Substitutions in a nanobody against an actinomycete rhodanese domain

A surface made mostly of loops poses a mixed chemical problem: its exposed backbone needs hydrogen-bond partners, while the nonpolar side chains in between need cover from water. The site here, on a rhodanese domain-containing protein from Actinomycetes, is of this kind, and the binder is a 115-residue nanobody. All structures and binding effects described here are computed predictions, not measurements.

Target sequence: MSVVDSISAAEALSHTREGDAVVVDARPQVVRHQGSLPGAVVVDPTDVRSRLAPTPSGTFPVIGHRDTEINVVSVSSQAPRIAEQIADLGYTNVHYVDGGFPALRRTTP

Starting nanobody: EVQLVESGGGLVQAGESLRLSCAASGSTGRFNQMGWYRQPPGKQREGVAAIFGRSGTMYAESVKGRFAISKANAKNTVYLQMNSLRPEDTAVYYCKVYFGSDSYWGQGTQVTVSS

Folding the sequences together gives this model.
């Protein structure tokens, strides 16, 4: 069972802009109507395993290598558990964003 | 809307090189993935190379060491350098890009490698 740490919104955005980090927007559908995160990979909380599991031969995964930094955005009651689910699929560099979507919106230029 | 313009295909002899390019427009943000697929005659479309973010790459085993994917800073343009081409590389090559969970395909460019 994987244990994951939080990451600040500012650091998450910096890692995406300056490196290879990916934001995963795993907010429940009803919350996502309140605003988008451009460039994020959108995954319904109930579909995490099916969407991020290893891909078949002959195609490339949506998220790159197993060690790609993944920063999960969801509501505070779900974000750590969703990040742990992603880590359990074999991703080795997974965090959840402290302060979630509101924090990211404030720090997005 | 996202639009893709591919170029660089053609007819070459085995052992020669080609460089494909694909310029993506119509996005206000960064693409998560840019890459190339190919469809050989009578076969299913298969992945060739992909670049994730700034520098993460994946390649089909059949092209490792011969093909190199890269992208141009600030142009949303992805390139495929194809060296040491073989007749088995003959295919229609498609650019594919992801923005979020949505993906977009180019119209394809023919690469024909004669022996």
């Amino acid at each position: 069972m994987s244990v994951v740490d939080s990451i600040s919104a500012a650091e998450a955005l910096s890692h995406t802009r300056e490196g290879d980090a990916v934001v995963v927007d795993a907010r429940p559908q009803v919350v996502r109507h309140q605003g988008s995160l451009p460039g994020a990979v959108v995954v319904d909380p109930t579909d995490v395993r099916s969407r991020l599991a290893p891909t078949p031969s002959g195609t490339f995964p949506v998220i790159g290598h197993r060690d790609t930094e993944i920063n999960v955005v969801s509501v505070s009651s779900q974000a750590p558990r969703i990040a742990e689910q992603i880590a359990d699929l074999g991703y080795t560099n997974v965090h959840y964003v402290d302060g979630g979507f509101p924090a990211l919106r404030r720090t997005t230029p | 809307e996202v639009q893709l313009v591919e170029s660089g295909g053609g007819l070459v002899q085995a052992g020669e090189s080609l460089r494909l390019s694909c310029a993506a427009s119509g996005s206000t943000g960064r693409f998560n993935q840019m890459g190339w697929y190919r469809q050989p005659p009578g076969k299913q479309r298969e992945g060739v190379a992909a670049i994730f973010g700034r520098s993460g790459t994946m390649y089909a085993e059949s092209v490792k060491g011969r093909f190199a994917i890269s992208k141009a800073n600030a142009k949303n343009t992805v390139y495929l350098q194809m060296n040491s081409l073989r007749p088995e590389d003959t295919a229609v090559y498609y650019c594919k890009v992801y923005f979020g969970s949505d993906s977009y395909w180019g119209q394809g460019t023919q690469v024909t490698v004669s022996s």

Numbering runs sequentially along each chain, not by an antibody scheme. At the start, binder Tyr37, Ala50 and Met58 gather around target Phe60, while CDR1 and CDR2 reach the target loop at Gly19 and Asp20. Each variant is built on the best design so far, called the parent. Substitutions are always in the binder.

The first variant combines Gln33 to Gly in CDR1 with Phe99 to Glu in CDR3. Gln33 hydrogen-bonds to the backbone of target Pro61, and Phe99 grazes target Pro38 and Gly39. The variant is predicted to engage the target far less strongly than the parent. No reliable pose emerges. Losing the glutamine's bond or placing a charge by an uncharged loop could each be responsible.

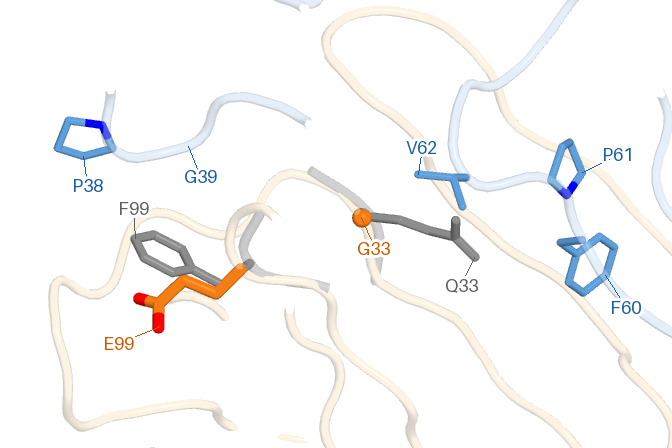
Gln33 to Gly and Phe99 to Glu, laid onto the parent's pose near target Pro38, Gly39 and Pro61, with old side chains gray, new ones orange and target residues blue. Here and below, any dashes link polar atoms that lie close in one sampled model; the text goes by what most predictions agree on, which may be fewer bonds.

Phe52 to Ile comes with Ser55 to Thr, both in CDR2. Phe52 lies against target Pro61, Ile63 and Gly64, and Ser55 hydrogen-bonds to target Asp20. Predicted affinity declines steeply. The binding mode is uncertain, but a branched isoleucine may cover this loop less well than a flat ring.

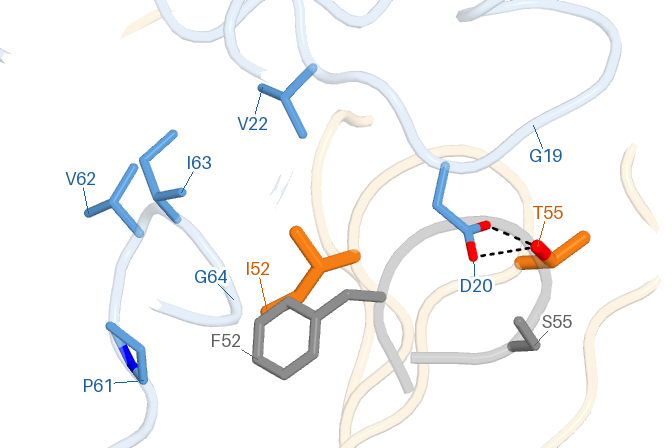
Phe52 to Ile and Ser55 to Thr, with target Asp20, Pro61, Ile63 and Gly64.

Ser55 to Tyr and Thr57 to Tyr replace the partner of target Asp20 and a residue whose backbone bonds to target His65. Computed against the parent, the outcome is strongly negative for binding. The complex cannot be placed with confidence; two large rings may crowd this part of CDR2.

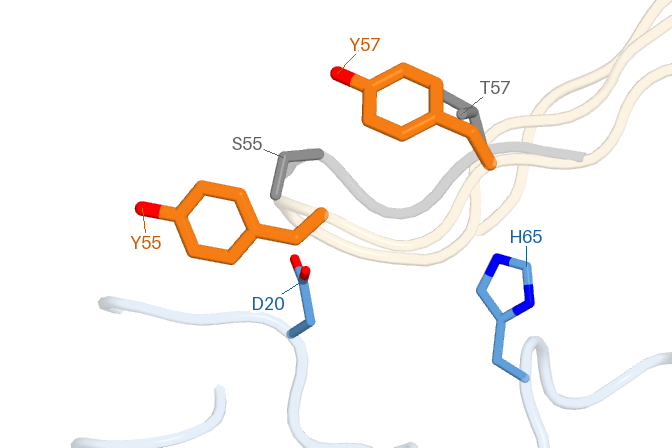
Ser55 to Tyr and Thr57 to Tyr, laid onto the parent's pose beside target Asp20 and His65.

Gly56 to His is paired with Met58 to Lys. Gly56 only brushes target Asp20 and His65, whereas Met58 spans target Phe60, Pro61, Gly64 and His65. This variant is expected to bind much more weakly than the parent. Its contacts are unresolved, though burying a lysine charge in methionine's largely nonpolar seat is a plausible cost.

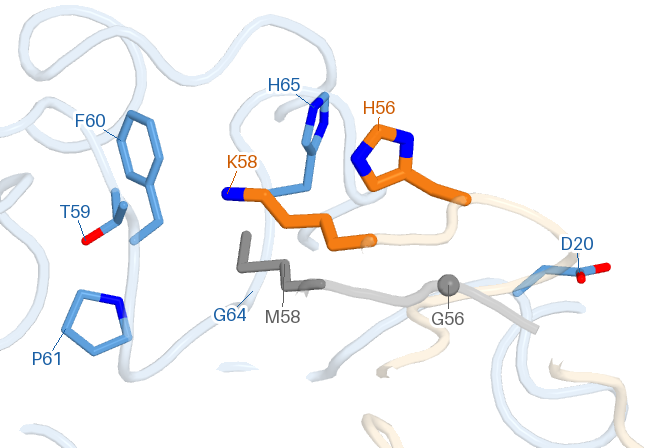
Gly56 to His and Met58 to Lys, with target Asp20, Phe60, Pro61, Gly64 and His65.

Arg30 to Phe, in CDR1, accompanies Gly56 to Lys. Arg30 hydrogen-bonds to the backbone of target Thr16 and Gly19, and Gly56 makes little contact. Predicted affinity improves on the parent. Phe30 merely skims target Gly19, but Lys56 rests against target His65 and forms a salt bridge with target Asp67. The new charge pair may outweigh the lost bonds, although neither substitution is tested alone. Both are carried forward.

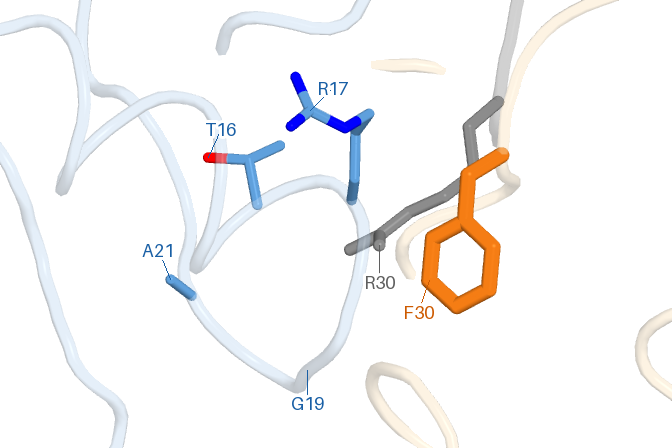
Arg30 to Phe, with target Thr16, Arg17, Gly19 and Ala21.

The next variant carries Gln33 to Tyr and Arg54 to Asp. In the new parent, Gln33 bonds to the backbone of target Pro61 and Val62, and Arg54 lies along target Glu18 and Gly19, bonding to the Glu18 backbone and, through its own backbone, to target Asp20. The computed effect on binding is sharply negative. No dependable structure results. Aspartate could be repelled by the acidic loop, and tyrosine is unlikely to reproduce the glutamine's bonds.

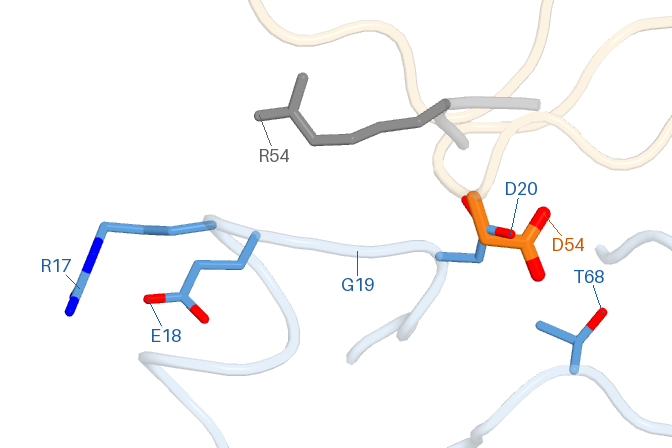
Arg54 to Asp, laid onto the parent's pose by target Glu18, Gly19 and Asp20.

Ala50 to Val and Phe99 to Tyr each enlarge a side chain in contact: Ala50 sits against target Phe60, and Phe99 now against target Pro38 and Gly39. Modelled engagement is far weaker than the parent's. The pose is in doubt, so a shortage of room at either position is only a guess.

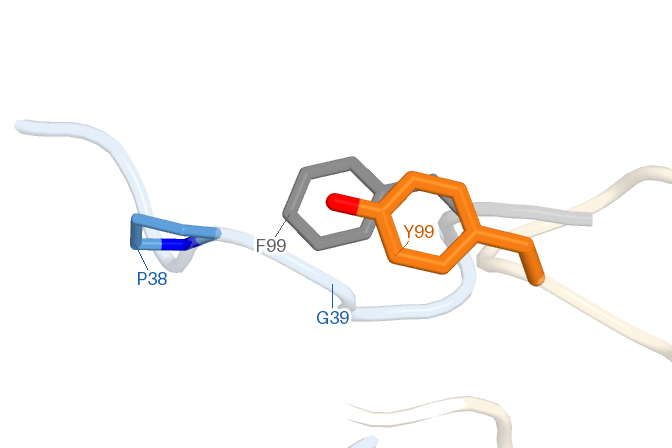
Phe99 to Tyr, with target Pro38 and Gly39.

Phe52 to Arg is tried with Lys56 to Arg. Phe52 covers target Pro61, Ile63 and Gly64, while Lys56 meets target His65 and Asp67. Predicted affinity drops a long way, and no trustworthy pose is found. Position 56 keeps its charge, so the likelier trouble is a new charge on the nonpolar patch under position 52.

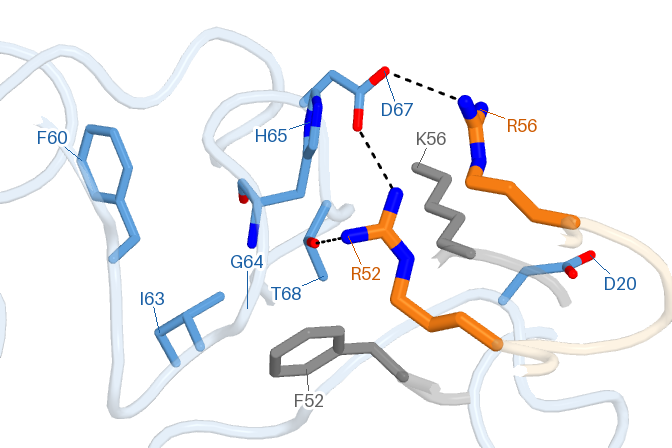
Phe52 to Arg and Lys56 to Arg, with target Ile63, Gly64, His65 and Asp67.

Asn32 to Trp, in CDR1, is combined with Tyr98 to Asp, at the base of CDR3. Asn32 makes only glancing contact with target Gly39, Val41 and Val62 in this parent, and Tyr98 leans on target Val62. The computed outcome is positive for binding. Trp32 nestles among target Asp20, Ala21, Val22, Val41 and Thr68 and hydrogen-bonds to the backbone of target Ile63, while Asp98 hardly reaches Val62. Binder Tyr37 gains target Thr59, and binder Gly100 and Ser101 settle against target Val42. In exchange, binder Phe52 leaves target Pro61, and Lys56 loses target His65 and its salt bridge. An indole offers both a broad nonpolar face and a hydrogen-bond donor, which probably suits this pocket, though the credit belongs to the pair. Both substitutions enter the parent.

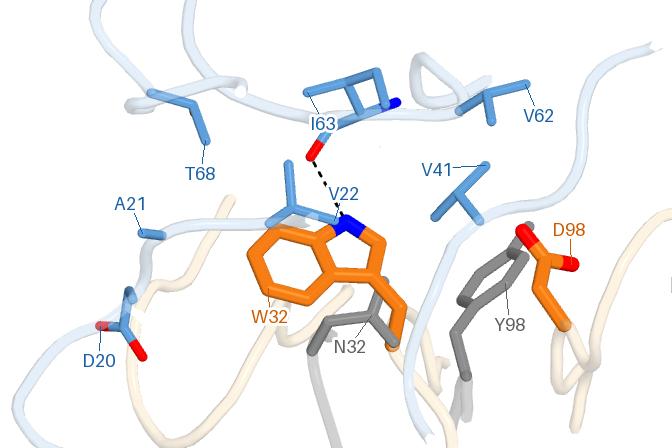
Asn32 to Trp and Tyr98 to Asp, with target Asp20, Ala21, Val22, Val41, Val62, Ile63 and Thr68.

Gly53 to Phe and Ser101 to Ile change a CDR2 residue just within reach of target Asp20 and a CDR3 residue lying against target Val42. The variant is predicted to hold the target far less tightly than the parent. With no credible pose, the cause stays open; added bulk or the loss of glycine's backbone freedom might disturb the loops.

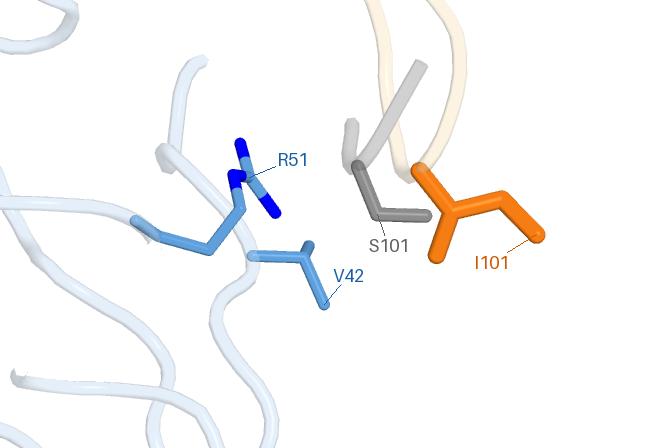
Ser101 to Ile, laid onto the parent's pose near target Val42 and Arg51.

Phe52 to Asn comes with Arg54 to Lys. Phe52 now covers target Ile63 and Gly64, and the Arg54 backbone bonds to target Asp20. Expected affinity falls markedly. Asn52 hydrogen-bonds to Asp20 and Lys54 lies against it. Binder Lys56 regains target Asp67, and binder Phe99 and Gly100 pick up target Gly39, but binder Trp32 loses target Ile63 and Thr68, and Gln33 its bond to target Pro61. The new contacts apparently cannot make up for a looser grip on the central loop.

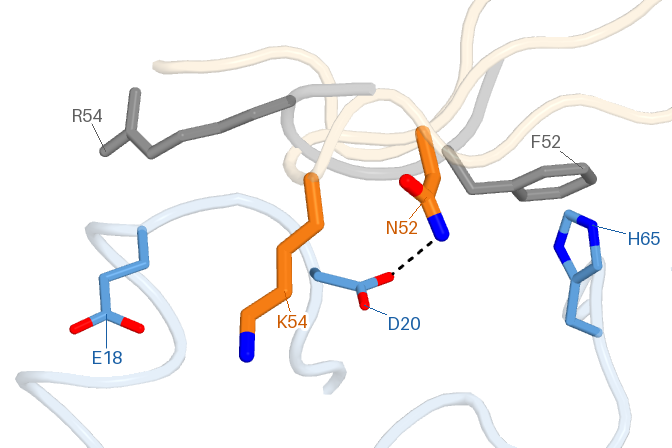
Phe52 to Asn and Arg54 to Lys near target Glu18, Asp20 and His65, with the parent laid onto the new pose.

Phe30 to Asn is paired with Met58 to Gln. Phe30 is at the fringe, by target Gly39, and Met58 spans target Phe60, Pro61, Gly64 and His65. The computed result is heavily negative for binding. Asn30 stays peripheral. Gln58 adds a bond to the Gly64 backbone but gives up Pro61, and binder Gly100 and Ser101 lose their contacts with target Val42. Nonpolar cover seems worth more here than an extra hydrogen bond.

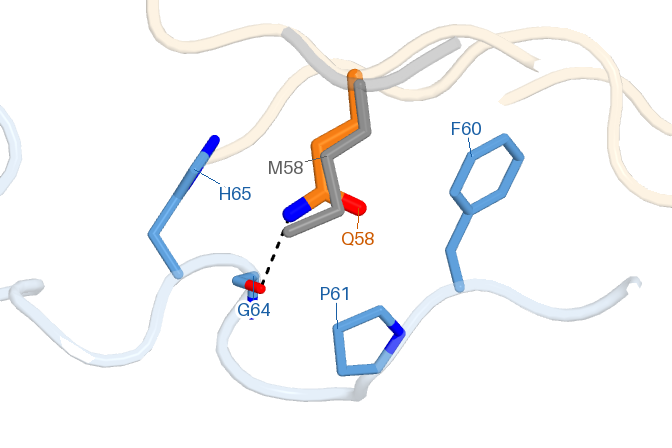
Met58 to Gln, with target Phe60, Pro61, Gly64 and His65.

Phe52 to Met and Tyr59 to Asp alter the ring over target Ile63 and Gly64 and a CDR2 residue that grazes target Phe60. Predicted engagement is much weaker than the parent's. Met52 contacts target Val22 and Ile63, and Asp59 remains marginal. Binder Trp32 shifts toward target Val62, losing Ala21, Val22 and its bond to Ile63, while binder Lys56 returns to target His65. The flexible methionine may be intruding on the tryptophan's pocket.

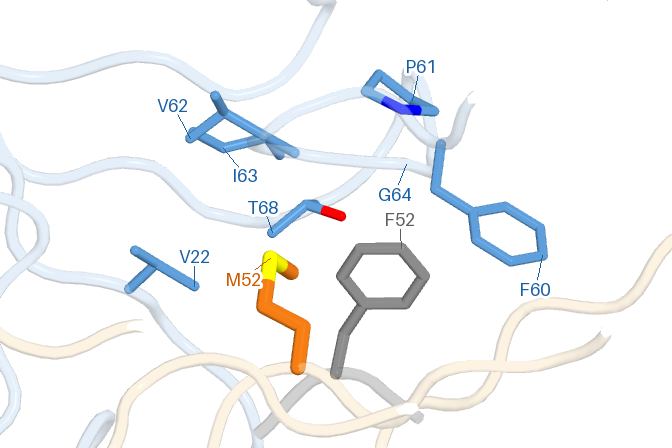
Phe52 to Met, with target Val22, Val62, Ile63 and Gly64.

Phe52 to His and Tyr59 to Glu revisit the same positions, by target Ile63 and Gly64 and at the edge of target Phe60. Predicted affinity shows a large decline. No firm pose is obtained. Histidine may be too polar a ring, but the acid at position 59 could also be at fault.

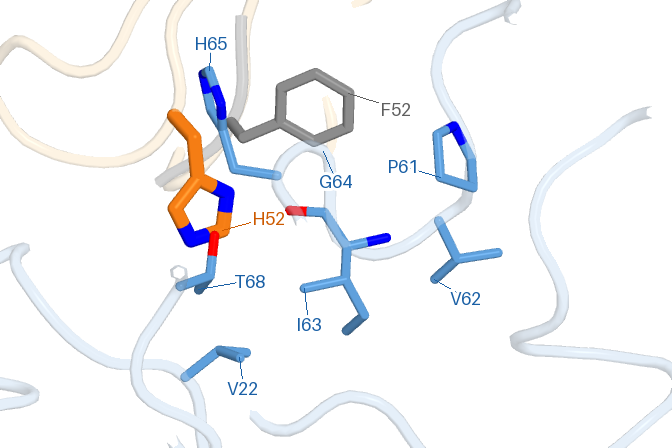
Phe52 to His, with target Val22, Ile63, Gly64 and His65.

Trp32 to Met accompanies Gly100 to Trp. Trp32 fills the pocket around target Val22 and Val41, and Gly100 pairs backbone to backbone with target Val42. The computed outcome is strongly unfavorable for binding. Met32 keeps only Val41, and Trp100 lies on target Ser36 and Val42 without the backbone bond. Binder Lys56 reaches target His65, but binder Gln33 loses its bond to target Val62. The added packing probably cannot replace a filled pocket and the lost bonds.

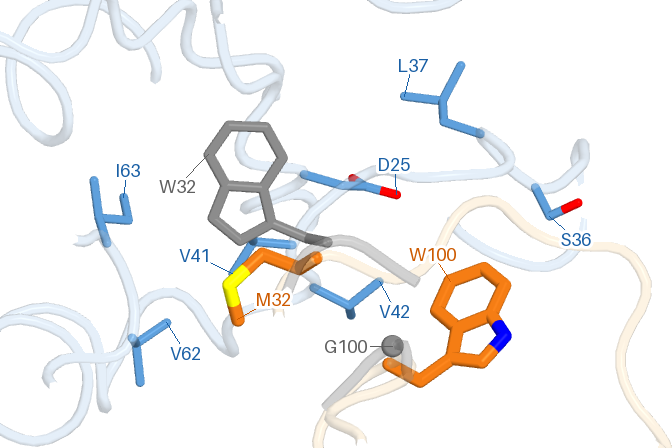
Trp32 to Met and Gly100 to Trp, with target Ser36, Val41, Val42 and Ile63.

Phe52 to Val is combined with Asp98 to Ser. Phe52 rests on target Ile63 and Gly64, and Asp98 only brushes target Val62. The variant is modelled as binding far more weakly than the parent. Val52 reaches only Gly64, and Ser98 has no lasting contact. Binder Phe30 and Phe99 gain target Gly19 and Gly39, but binder Gln33 loses its bond to Val62, and the Gly100 and Ser101 contacts with target Val42 give way to a hydrogen bond from Ser101. Valine is probably too short to cover Ile63.

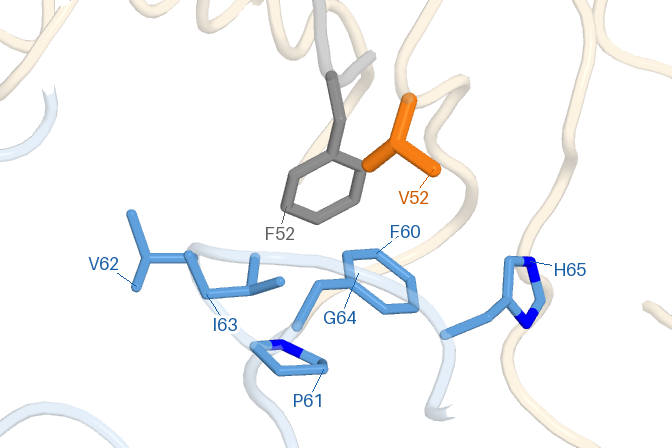
Phe52 to Val, with target Pro61, Ile63 and Gly64.

Ser55 to Met and Asp98 to Asn remove the hydroxyl that bonds to target Asp20 and the charge near target Val62. Predicted affinity is about level with the parent's. Met55 finds no stable partner, and Asn98 stays at the margin of Val62. Unless the effects cancel, neither the serine's bond nor the charge matters much. The parent is retained.

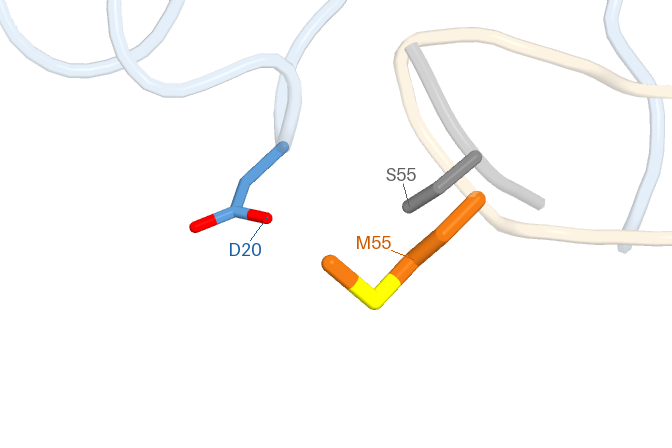
Ser55 to Met, with target Asp20.

The best design overall carries Arg30 to Phe, Asn32 to Trp, Gly56 to Lys and Tyr98 to Asp. It is predicted to bind far better than the starting nanobody, and its interface is modelled with confidence.

Final nanobody: EVQLVESGGGLVQAGESLRLSCAASGSTGFFWQMGWYRQPPGKQREGVAAIFGRSKTMYAESVKGRFAISKANAKNTVYLQMNSLRPEDTAVYYCKVDFGSDSYWGQGTQVTVSS

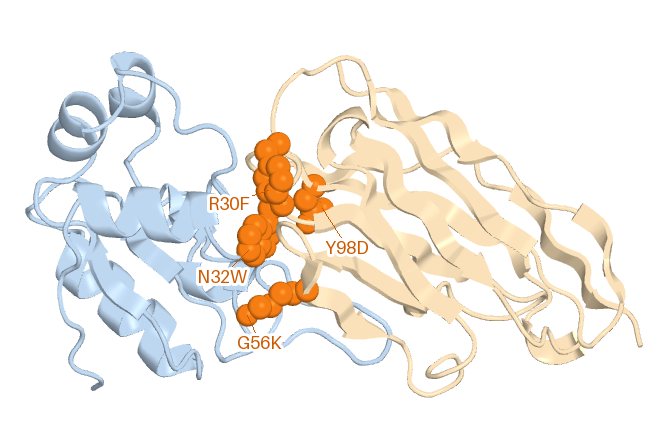
The whole final complex, with the target pale blue, the binder pale orange and side chains that differ from the start as orange spheres.

The predictions favor a binder that covers the target loop from Phe60 to His65 while satisfying its backbone. That means tryptophan at binder position 32, between target Val22, Val41 and Ile63; phenylalanine at 52, over target Ile63 and Gly64; and nonpolar methionine at 58, joining binder Tyr37 and Ala50 around target Phe60. Binder Gln33 supplies an amide for the backbone of target Pro61 and Val62, and small residues at 100 and 101 suit the approach to target Val42. Binder Lys56 ends up against target Asp20, so its earlier salt bridge appears dispensable, and positions 55 and 98 tolerate some change. The predictions disfavor smaller, flexible or polar replacements at 52, polar or charged ones at 58, and extra bulk at 50, 53, 57, 100 or 101. Since every substitution comes in a pair, these preferences are inferences, best supported at position 52.